# Reading an antibody interface on ribosomal protein bS6

The binder covers a stretch of β-sheet and the flanking helices on small ribosomal subunit protein bS6 from Acidithrix. This surface mixes exposed hydrophobic side chains with acidic and basic ones.

Target sequence: MEPLGNQGPEEEYILLRPYELMVILDSRLNDSDSDGIITRVLDLLRKDGNVGRIDRWGRRKLAYEINKVSEGNYSIIEFASTPATVTEISRILSISDGVLRHKIIRLPERIAGRVLAKEALAQE

Starting antibody Fv: VH: EVKLEESGGGLVQPGGSMKLSCVASGIDFEVYRLSWVRQSPEKGLEWVAEIYLNRFEPATHYAASVKGRFTISRDDSKSSVYLQMNNLRPEDTGIYYCTTDLFFFYGSNYWGQGTSLTVSS VL: DIVLTQSPASLAVSLGQRATISCRASESLEISGVTQINWFQQRPGQPPKLLIYAVSNLASGVPARFSGSGSGTDFSLNIHPMEEDDTAMYFCQQSFYFPRTFGGGTKLEIK

Predicted starting complex, target first:
Amino acid sequence: MEPLGNQGPEEEYILLRPYELMVILDSRLNDSDSDGIITRVLDLLRKDGNVGRIDRWGRRKLAYEINKVSEGNYSIIEFASTPATVTEISRILSISDGVLRHKIIRLPERIAGRVLAKEALAQE
Amino acid sequence: EVKLEESGGGLVQPGGSMKLSCVASGIDFEVYRLSWVRQSPEKGLEWVAEIYLNRFEPATHYAASVKGRFTISRDDSKSSVYLQMNNLRPEDTGIYYCTTDLFFFYGSNYWGQGTSLTVSS
Amino acid sequence: DIVLTQSPASLAVSLGQRATISCRASESLEISGVTQINWFQQRPGQPPKLLIYAVSNLASGVPARFSGSGSGTDFSLNIHPMEEDDTAMYFCQQSFYFPRTFGGGTKLEIK
Repeated sequence: MEPLGNQGPEEEYILLRPYELMVILDSRLNDSDSDGIITRVLDLLRKDGNVGRIDRWGRRKLAYEINKVSEGNYSIIEFASTPATVTEISRILSISDGVLRHKIIRLPERIAGRVLAKEALAQE
Repeated sequence: EVKLEESGGGLVQPGGSMKLSCVASGIDFEVYRLSWVRQSPEKGLEWVAEIYLNRFEPATHYAASVKGRFTISRDDSKSSVYLQMNNLRPEDTGIYYCTTDLFFFYGSNYWGQGTSLTVSS
Repeated sequence: DIVLTQSPASLAVSLGQRATISCRASESLEISGVTQINWFQQRPGQPPKLLIYAVSNLASGVPARFSGSGSGTDFSLNIHPMEEDDTAMYFCQQSFYFPRTFGGGTKLEIK
């Protein structure tokens, strides 16, 4: 079941949009500190959103140096969330030591419809 | 009805080349990530290669045993994924399956029937 | 590479009883409860079919007598009650890291 043409606060389901976060962490971080940064993002998502999957790409060369490093630890996090939560995630990652780069992309509307339908079914 | 159909397998000598194709129908192909998985009695199920959606930078991934020899590619206009296999070895012998997952919703998983590859002199 | 060790390699279960298949990973496969361990069924002459994704979620059309559980490095697939149609090979798979890896498989049959 998908919301149709009405986004008011009185709808039965929270309107979520699908996003992809690419986060590149300093490869010199130990696993505990690295995973700790990811966990903070997941904790925020659990309050107001839904985590899809995490895809651990591992260490990869950067296209160009960031903070005098040429390598980073890539993770892709697929999630659904409100725009406000996306803004908060971006803010936290921007000020987090050990985050070399992050990028959040809103996914195509075709995928958005499927995420909303899955979320609605999960709440029943 | 979702249908994945592999083709291009057969008998080839060691050192030879072969190209596998997989054509999909019944899905919105361009929002699926695609993989090749092979199966043999000796090694069981073995993931070979994976390609993400074209909207992402070409994010391709390979098993170590095939890296540098195999190339995965996709053509969304033909709803097709390909596996170019070069410098084939006897240990590449097996049934090759095309598989696909909906990006973000991995519970939407489909497999073809497989195509057989034999690398032998 | 993540090694998945399945046990047992072969299992015979009476109709109506419980079948339990274990899958142990060589490294932890989760961050804060998010993981990607999947289970596949392969009947003779057929390709694998997804049963369970992300530890415990039933794939579409899969009967509720299949269930999955686990965390960290230890995961299991349960079938209860066992039915004749469940005679097949079963594989666990992790898709949390590259390369994706499969367990060695478990042959399940009626006792």

Nothing here is measured in a lab: every structure and every outcome is a computed prediction. Numbering runs sequentially along each chain, not by an antibody scheme. Binder residues carry VH or VL, and residues without a prefix are the target's. Each candidate is made from, and compared with, the best design so far, called the incumbent.

## 1. VH Y52W and VH Y106W

VH Tyr52, in CDR-H2, hydrogen-bonds to Asp55 and rests on Trp57. VH Tyr106, in CDR-H3, lies against Gly52 and Arg53 and hydrogen-bonds to the Gly52 backbone. With both turned into tryptophan, do we expect a gain, a loss or no change in binding?

Prediction: A large loss. The starting design remains the incumbent.

The candidate cannot be placed on the target with confidence, so there are no new contacts to read. Extra bulk or the missing hydroxyls could be responsible, at either position.

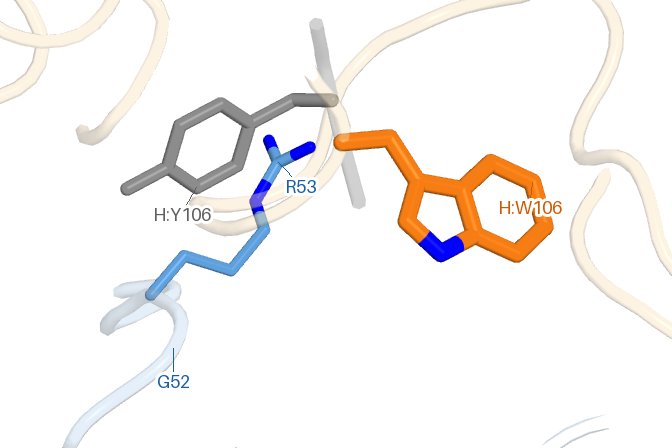
VH Y106W near Gly52 and Arg53, with the candidate laid onto the earlier pose, the old side chain in gray, the new in orange and target residues in blue. In every panel, a dashed line is a polar contact in that particular model; the text goes by what most predictions agree on, which may be fewer bonds.

## 2. VH R55Y

VH Arg55, in CDR-H2, leans on Pro108. Suppose someone says that a tyrosine here would impair predicted recognition of the target. Is that true?

Prediction: Not true; recognition improves. VH R55Y is carried forward in the new incumbent.

The tyrosine hydrogen-bonds to Arg110 and contacts Ile111. An uncharged side chain with hydrophobic surface probably suits this spot better than a positive charge close to Arg110.

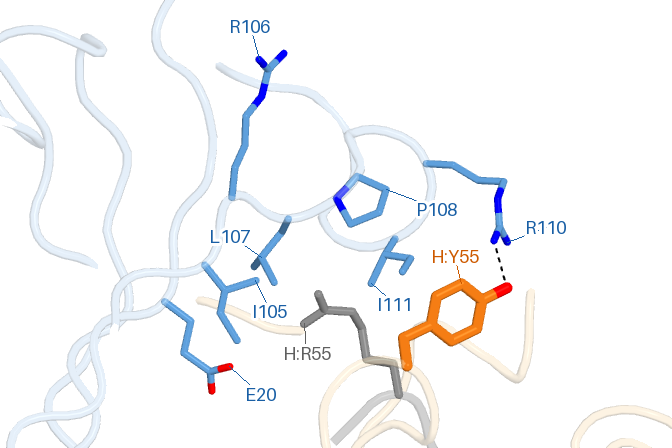
VH R55Y with nearby target residues, including Pro108, Arg110 and Ile111.

## 3. VL S32L and VL G33S

In CDR-L1, VL Ser32 touches Thr39 and hydrogen-bonds to Arg46 through both side chain and backbone. VL Gly33 only grazes Arg46. Would you agree that leucine and serine, respectively, make a better predicted binder?

Prediction: Disagree; it binds worse. Neither mutation is kept.

VL Leu32 reaches Asp35, Ile38 and Leu42, and both new residues make backbone hydrogen bonds to Arg46, but the side-chain bond is gone. The pose shifts, and VH Phe104 loses its packing against Glu78 and Phe79. New contacts on the helix may not repay that disturbance.

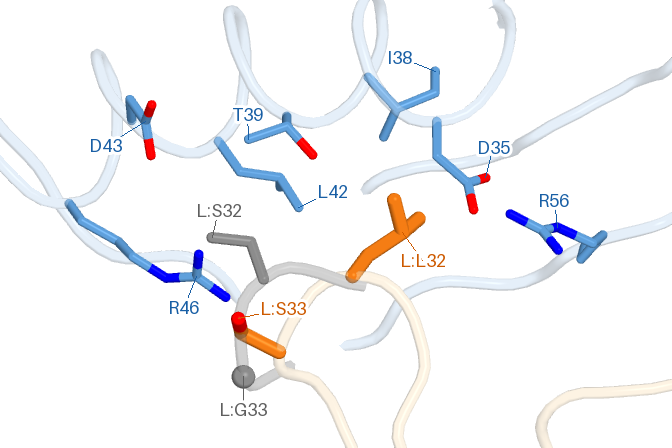
VL S32L and VL G33S beside target residues including Ile38, Thr39, Leu42 and Arg46.

## 4. VL S95I

VL Ser95, in CDR-L3, makes only faint contact with Arg53, Ile54 and Asp55. How would you label the expected effect of isoleucine on binding: gain, loss or neutral?

Prediction: Neutral. The incumbent stays.

The isoleucine settles against Arg53, while VH Leu102 and VH Phe104 pick up contacts with Lys118 and Glu119. There seems to be room for a larger side chain, but filling it earns little here.

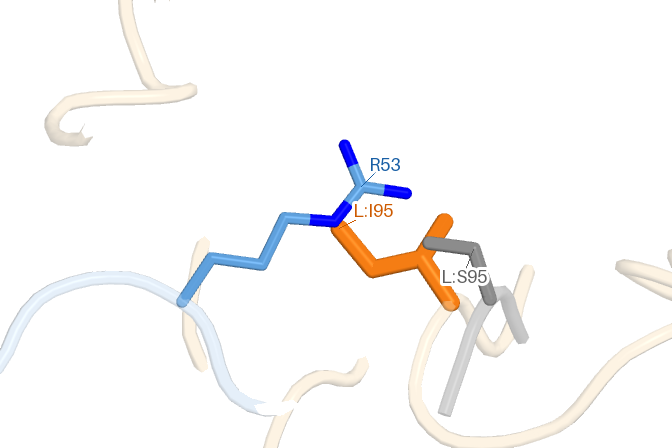
VL S95I next to Arg53.

## 5. VH F56V and VH F103T

In the incumbent, VH Phe56 of CDR-H2 covers Ile105 and Leu107, and VH Phe103 of CDR-H3 lies on Glu78 and Leu107. True or false: shrinking them to valine and threonine would impair modelled recognition?

Prediction: False; recognition holds steady. Neither mutation is adopted.

The pose shifts, with VH Val56 on Trp57 and VH Thr103 on Glu78. The salt bridge from VH Glu30 to Arg110 disappears, while one forms from VH Arg33 to Glu20. Such exchanges may offset the loss of two rings.

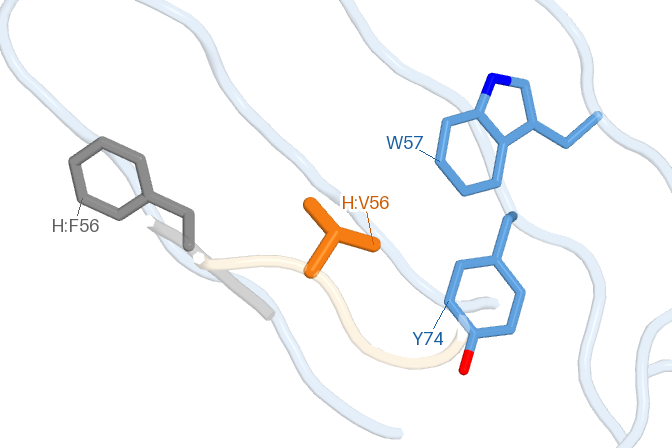
VH F56V near Trp57 and Tyr74, with the old binder laid onto the new pose.

## 6. VH F104E and VL S95F

VH Phe104, in CDR-H3, sits on Gly52, Glu78 and Phe79, with a backbone hydrogen bond to Glu78. VL Ser95 still just skims Arg53 to Asp55. The claim is that glutamate at the first and phenylalanine at the second improve predicted binding. Do you agree?

Prediction: Disagree; it binds worse. Both mutations are dropped.

VH Glu104 leaves the strand contacts for Val115, and VL Phe95 meets Arg53. A carboxylate is plausibly a poor match for a largely hydrophobic patch beside Glu78, although the new VL ring could also be at fault.

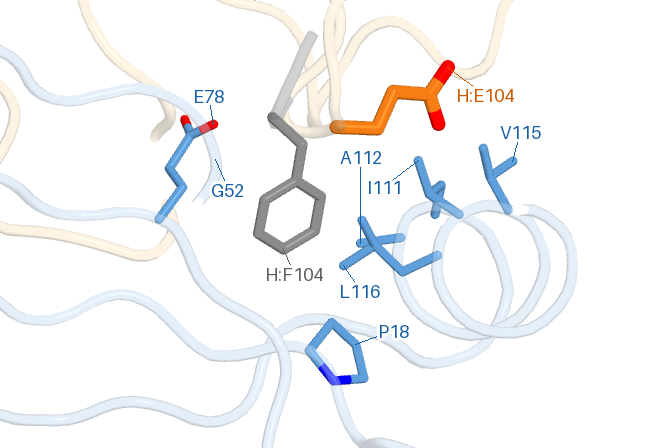
VH F104E with target residues including Gly52, Glu78 and Val115.

## 7. VH Y55I

VH Tyr55 hydrogen-bonds to Arg110 and touches Ile111. Isoleucine has neither ring nor hydroxyl. Is the expected result for binding a gain, a loss or neutral?

Prediction: Neutral. The tyrosine stays.

VH Ile55 rests on Leu107, and VH Tyr52 gains contact with Ile76. The hydrogen bond to Arg110 thus looks dispensable. What tyrosine and isoleucine share, hydrophobic surface without a positive charge, is the likelier advantage over arginine.

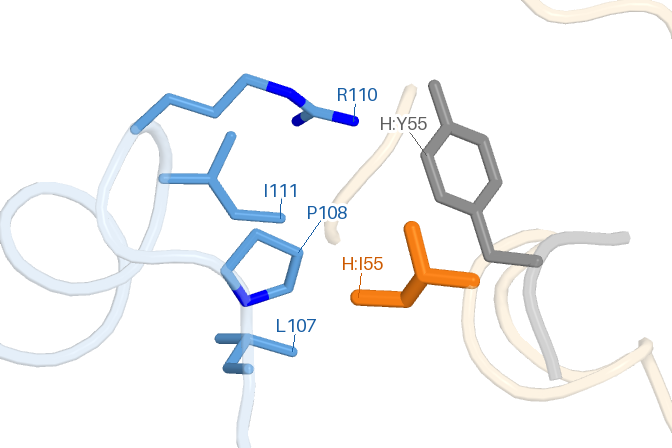
VH Y55I near Leu107, Pro108, Arg110 and Ile111.

## 8. VL F98M

VL Phe98, in CDR-L3, lies against Trp57 and forms a backbone-to-backbone hydrogen bond with Arg56. Is it true that methionine would impair predicted recognition?

Prediction: Not true; recognition stays steady. The incumbent is unchanged.

Methionine keeps both interactions. A flexible hydrophobic chain apparently covers Trp57 as well as a ring does.

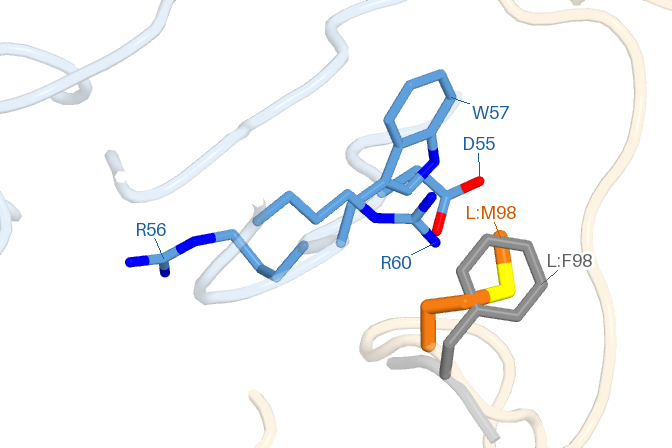
VL F98M beside Asp55, Arg56, Trp57 and Arg60.

## 9. VH Y52F and VL G33D

VH Tyr52 bonds to Asp55 and contacts Trp57, while VL Gly33 brushes Arg46. Phenylalanine and aspartate, respectively, are said to give a better modelled binder. Agree or disagree?

Prediction: Disagree; it binds worse. Neither is retained.

VH Phe52 stays on Trp57 but cannot hydrogen-bond to Asp55, and VL Asp33 forms no salt bridge with Arg46. Losing the hydroxyl may be the cost, but so may replacing a flexible glycine.

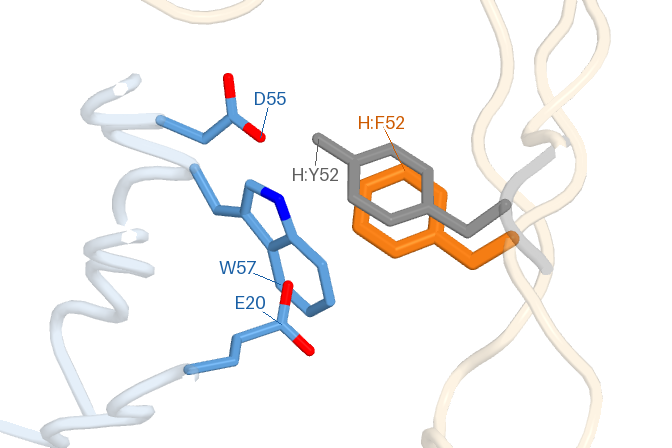
VH Y52F with Glu20, Asp55 and Trp57.

## 10. VH F103R and VL S95I

VH Phe103 contacts Glu78 and Leu107, and VL Ser95 hardly reaches Arg53 to Asp55. With arginine and isoleucine in their places, do we expect binding to gain, lose or hold?

Prediction: A gain. Both mutations join VH R55Y in the new incumbent.

VH Arg103 forms salt bridges with Glu20 and Glu78 while still lying against Leu107. VL Ile95 contacts Arg53 and makes a backbone hydrogen bond with it. Since VL S95I alone is neutral, the arginine's match to the acidic pair is the likelier cause, though the two may cooperate. VH Phe104 loses its packing on Glu78 and Phe79 here too, so that loss need not be harmful.

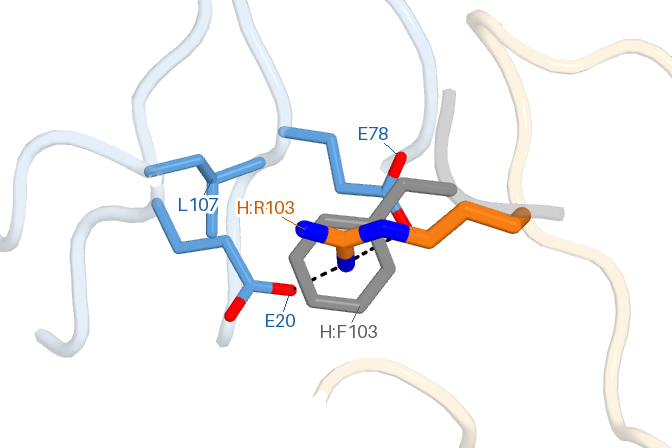
VH F103R with Glu20, Glu78 and Leu107.

## 11. VH D28A and VH R103T

VH Asp28, in CDR-H1, forms a salt bridge with Arg110 and touches Ile111. VH Arg103 pairs with Glu20 and Glu78 and contacts Leu107. Would alanine and threonine, respectively, impair predicted recognition?

Prediction: Yes, recognition is impaired. The incumbent stands.

VH Ala28 keeps only Ile111, and VH Thr103 scarcely reaches Glu78. The lost charge pairs probably explain the decline, but we cannot divide it between the two sites.

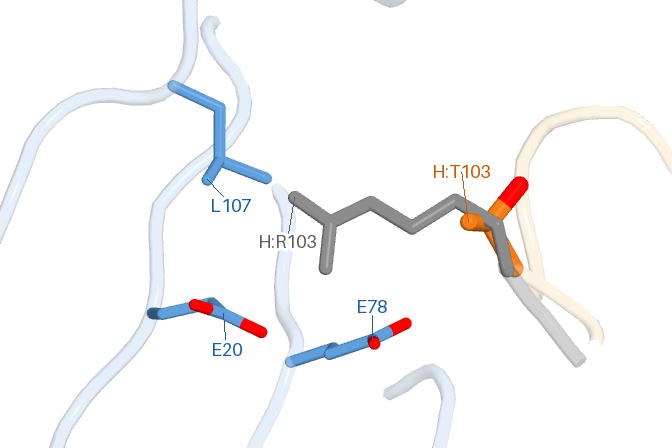
VH R103T near Glu20, Glu78 and Leu107.

## 12. VH Y52L and VL F96L

VH Tyr52 now hydrogen-bonds to Glu20 and contacts Trp57 and Ile76. VL Phe96, in CDR-L3, covers Ile54 and Arg56 and pairs backbones with Arg56. Do you agree that leucine at both gives a better predicted binder?

Prediction: Disagree; it binds worse. Both are set aside.

VL Leu96 preserves the old contacts, whereas VH Leu52 keeps only Trp57, which points toward the VH mutation. All three replacements of VH Tyr52 fare worse, though each comes with a second mutation.

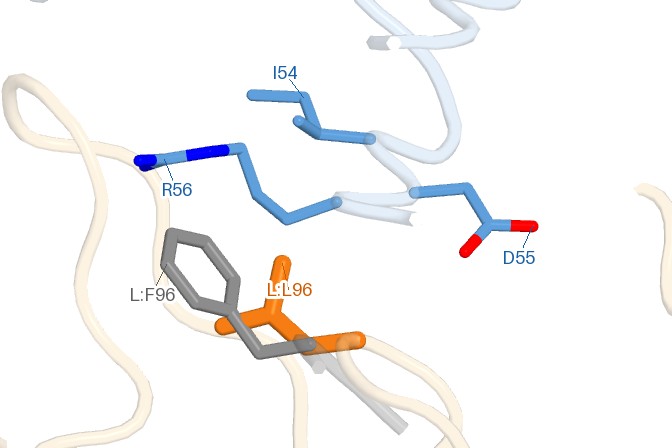
VL F96L beside Ile54, Asp55 and Arg56.

## 13. VH Y106S and VL F98M

In this incumbent, VH Tyr106 lies against Ile111 and Ala112, and VL Phe98 against Trp57. With serine and methionine in their places, is the expected change in binding a gain, a loss or neutral?

Prediction: A gain. Both mutations enter the new incumbent.

VH Ser106 makes a backbone-to-backbone hydrogen bond with Ala112, and VL Met98 stays on Trp57. VH Tyr32 gains Ile111 and VH Phe105 gains Val51, although VH Arg33 loses its salt bridge to Asp55. VL F98M alone is neutral in an earlier background, so the serine is the likelier contributor, perhaps by letting CDR-H3 settle closer.

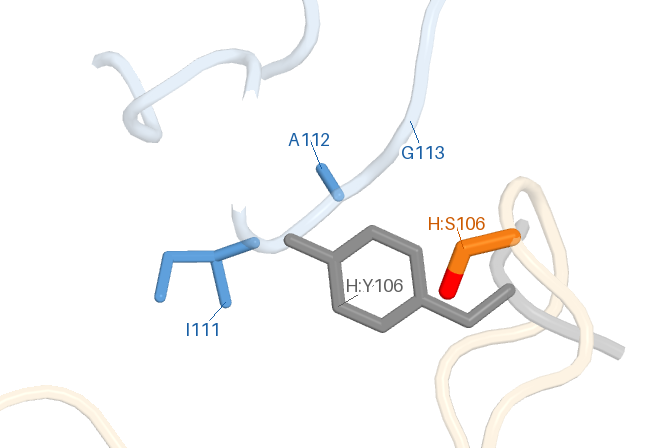
VH Y106S near Ile111, Ala112 and Gly113.

## 14. VH V31D and VL F96L

VH Val31, in CDR-H1, touches Ile111. VL Phe96 still covers Ile54 and Arg56, with its backbone bond to Arg56. Aspartate and leucine, respectively, would impair modelled recognition: true or false?

Prediction: False; recognition stays about the same. Neither is carried forward.

VH Asp31 keeps Ile111 and adds a salt bridge to Arg110. VL Leu96 keeps Ile54 and the backbone bond but loses side-chain packing with Arg56, and VL Ile31 slips off Asp35 and Ile38. These changes may cancel, or each may matter little.

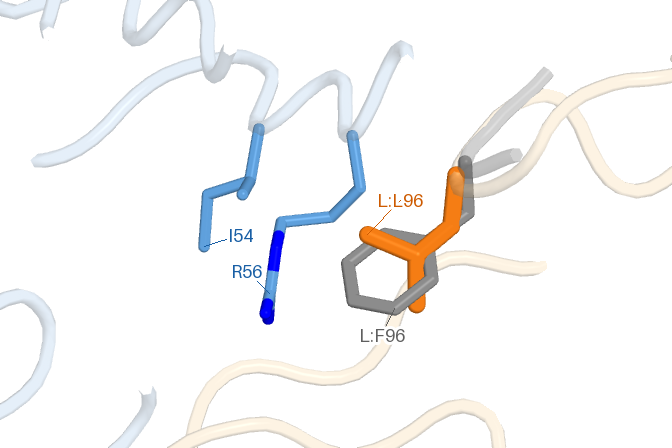
VL F96L with Ile54 and Arg56.

## What bS6 wants from a binder

The best design is candidate 13, carrying VH R55Y, F103R and Y106S with VL S95I and F98M. It is predicted to bind far better than the start, and its interface is modelled with confidence.

Final sequence: VH: EVKLEESGGGLVQPGGSMKLSCVASGIDFEVYRLSWVRQSPEKGLEWVAEIYLNYFEPATHYAASVKGRFTISRDDSKSSVYLQMNNLRPEDTGIYYCTTDLRFFSGSNYWGQGTSLTVSS VL: DIVLTQSPASLAVSLGQRATISCRASESLEISGVTQINWFQQRPGQPPKLLIYAVSNLASGVPARFSGSGSGTDFSLNIHPMEEDDTAMYFCQQIFYMPRTFGGGTKLEIK

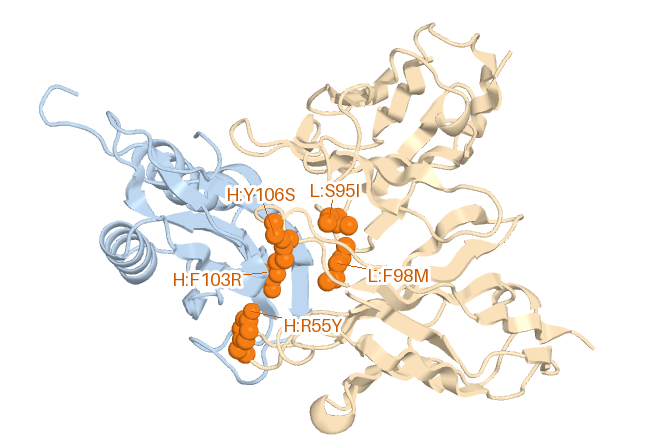
The whole final complex, with the target in pale blue, the binder in pale orange and side chains that differ from the start as orange spheres.

The predictions favor positive charge facing Glu20, supplied by VH Arg103 and VH Arg33, and are consistent with keeping VH Asp28 opposite Arg110. They favor an uncharged, hydrophobic residue at VH 55, tyrosine at VH 52 and a small residue at VH 106.

Hydrophobic side chains carry much of the remaining modelled interface. VH Phe104 lies on Gly52 and Arg53, VH Phe105 on the patch around Val51, Phe79 and Val115, and VH Phe56 around Met22, Ile76 and Ile105. VL 96 covers Ile54 while pairing backbones with Arg56, and VL 98 covers Trp57. Both appear to accept non-aromatic hydrophobic residues. VL Ser32 holds Arg46 through hydrogen bonds.

On evidence from paired mutations, the predictions disfavor replacing VH Tyr52, enlarging VH 106, putting an acid at VH 104, altering VL Ser32 and VL Gly33, and stripping the charges from VH 28 and VH 103 together.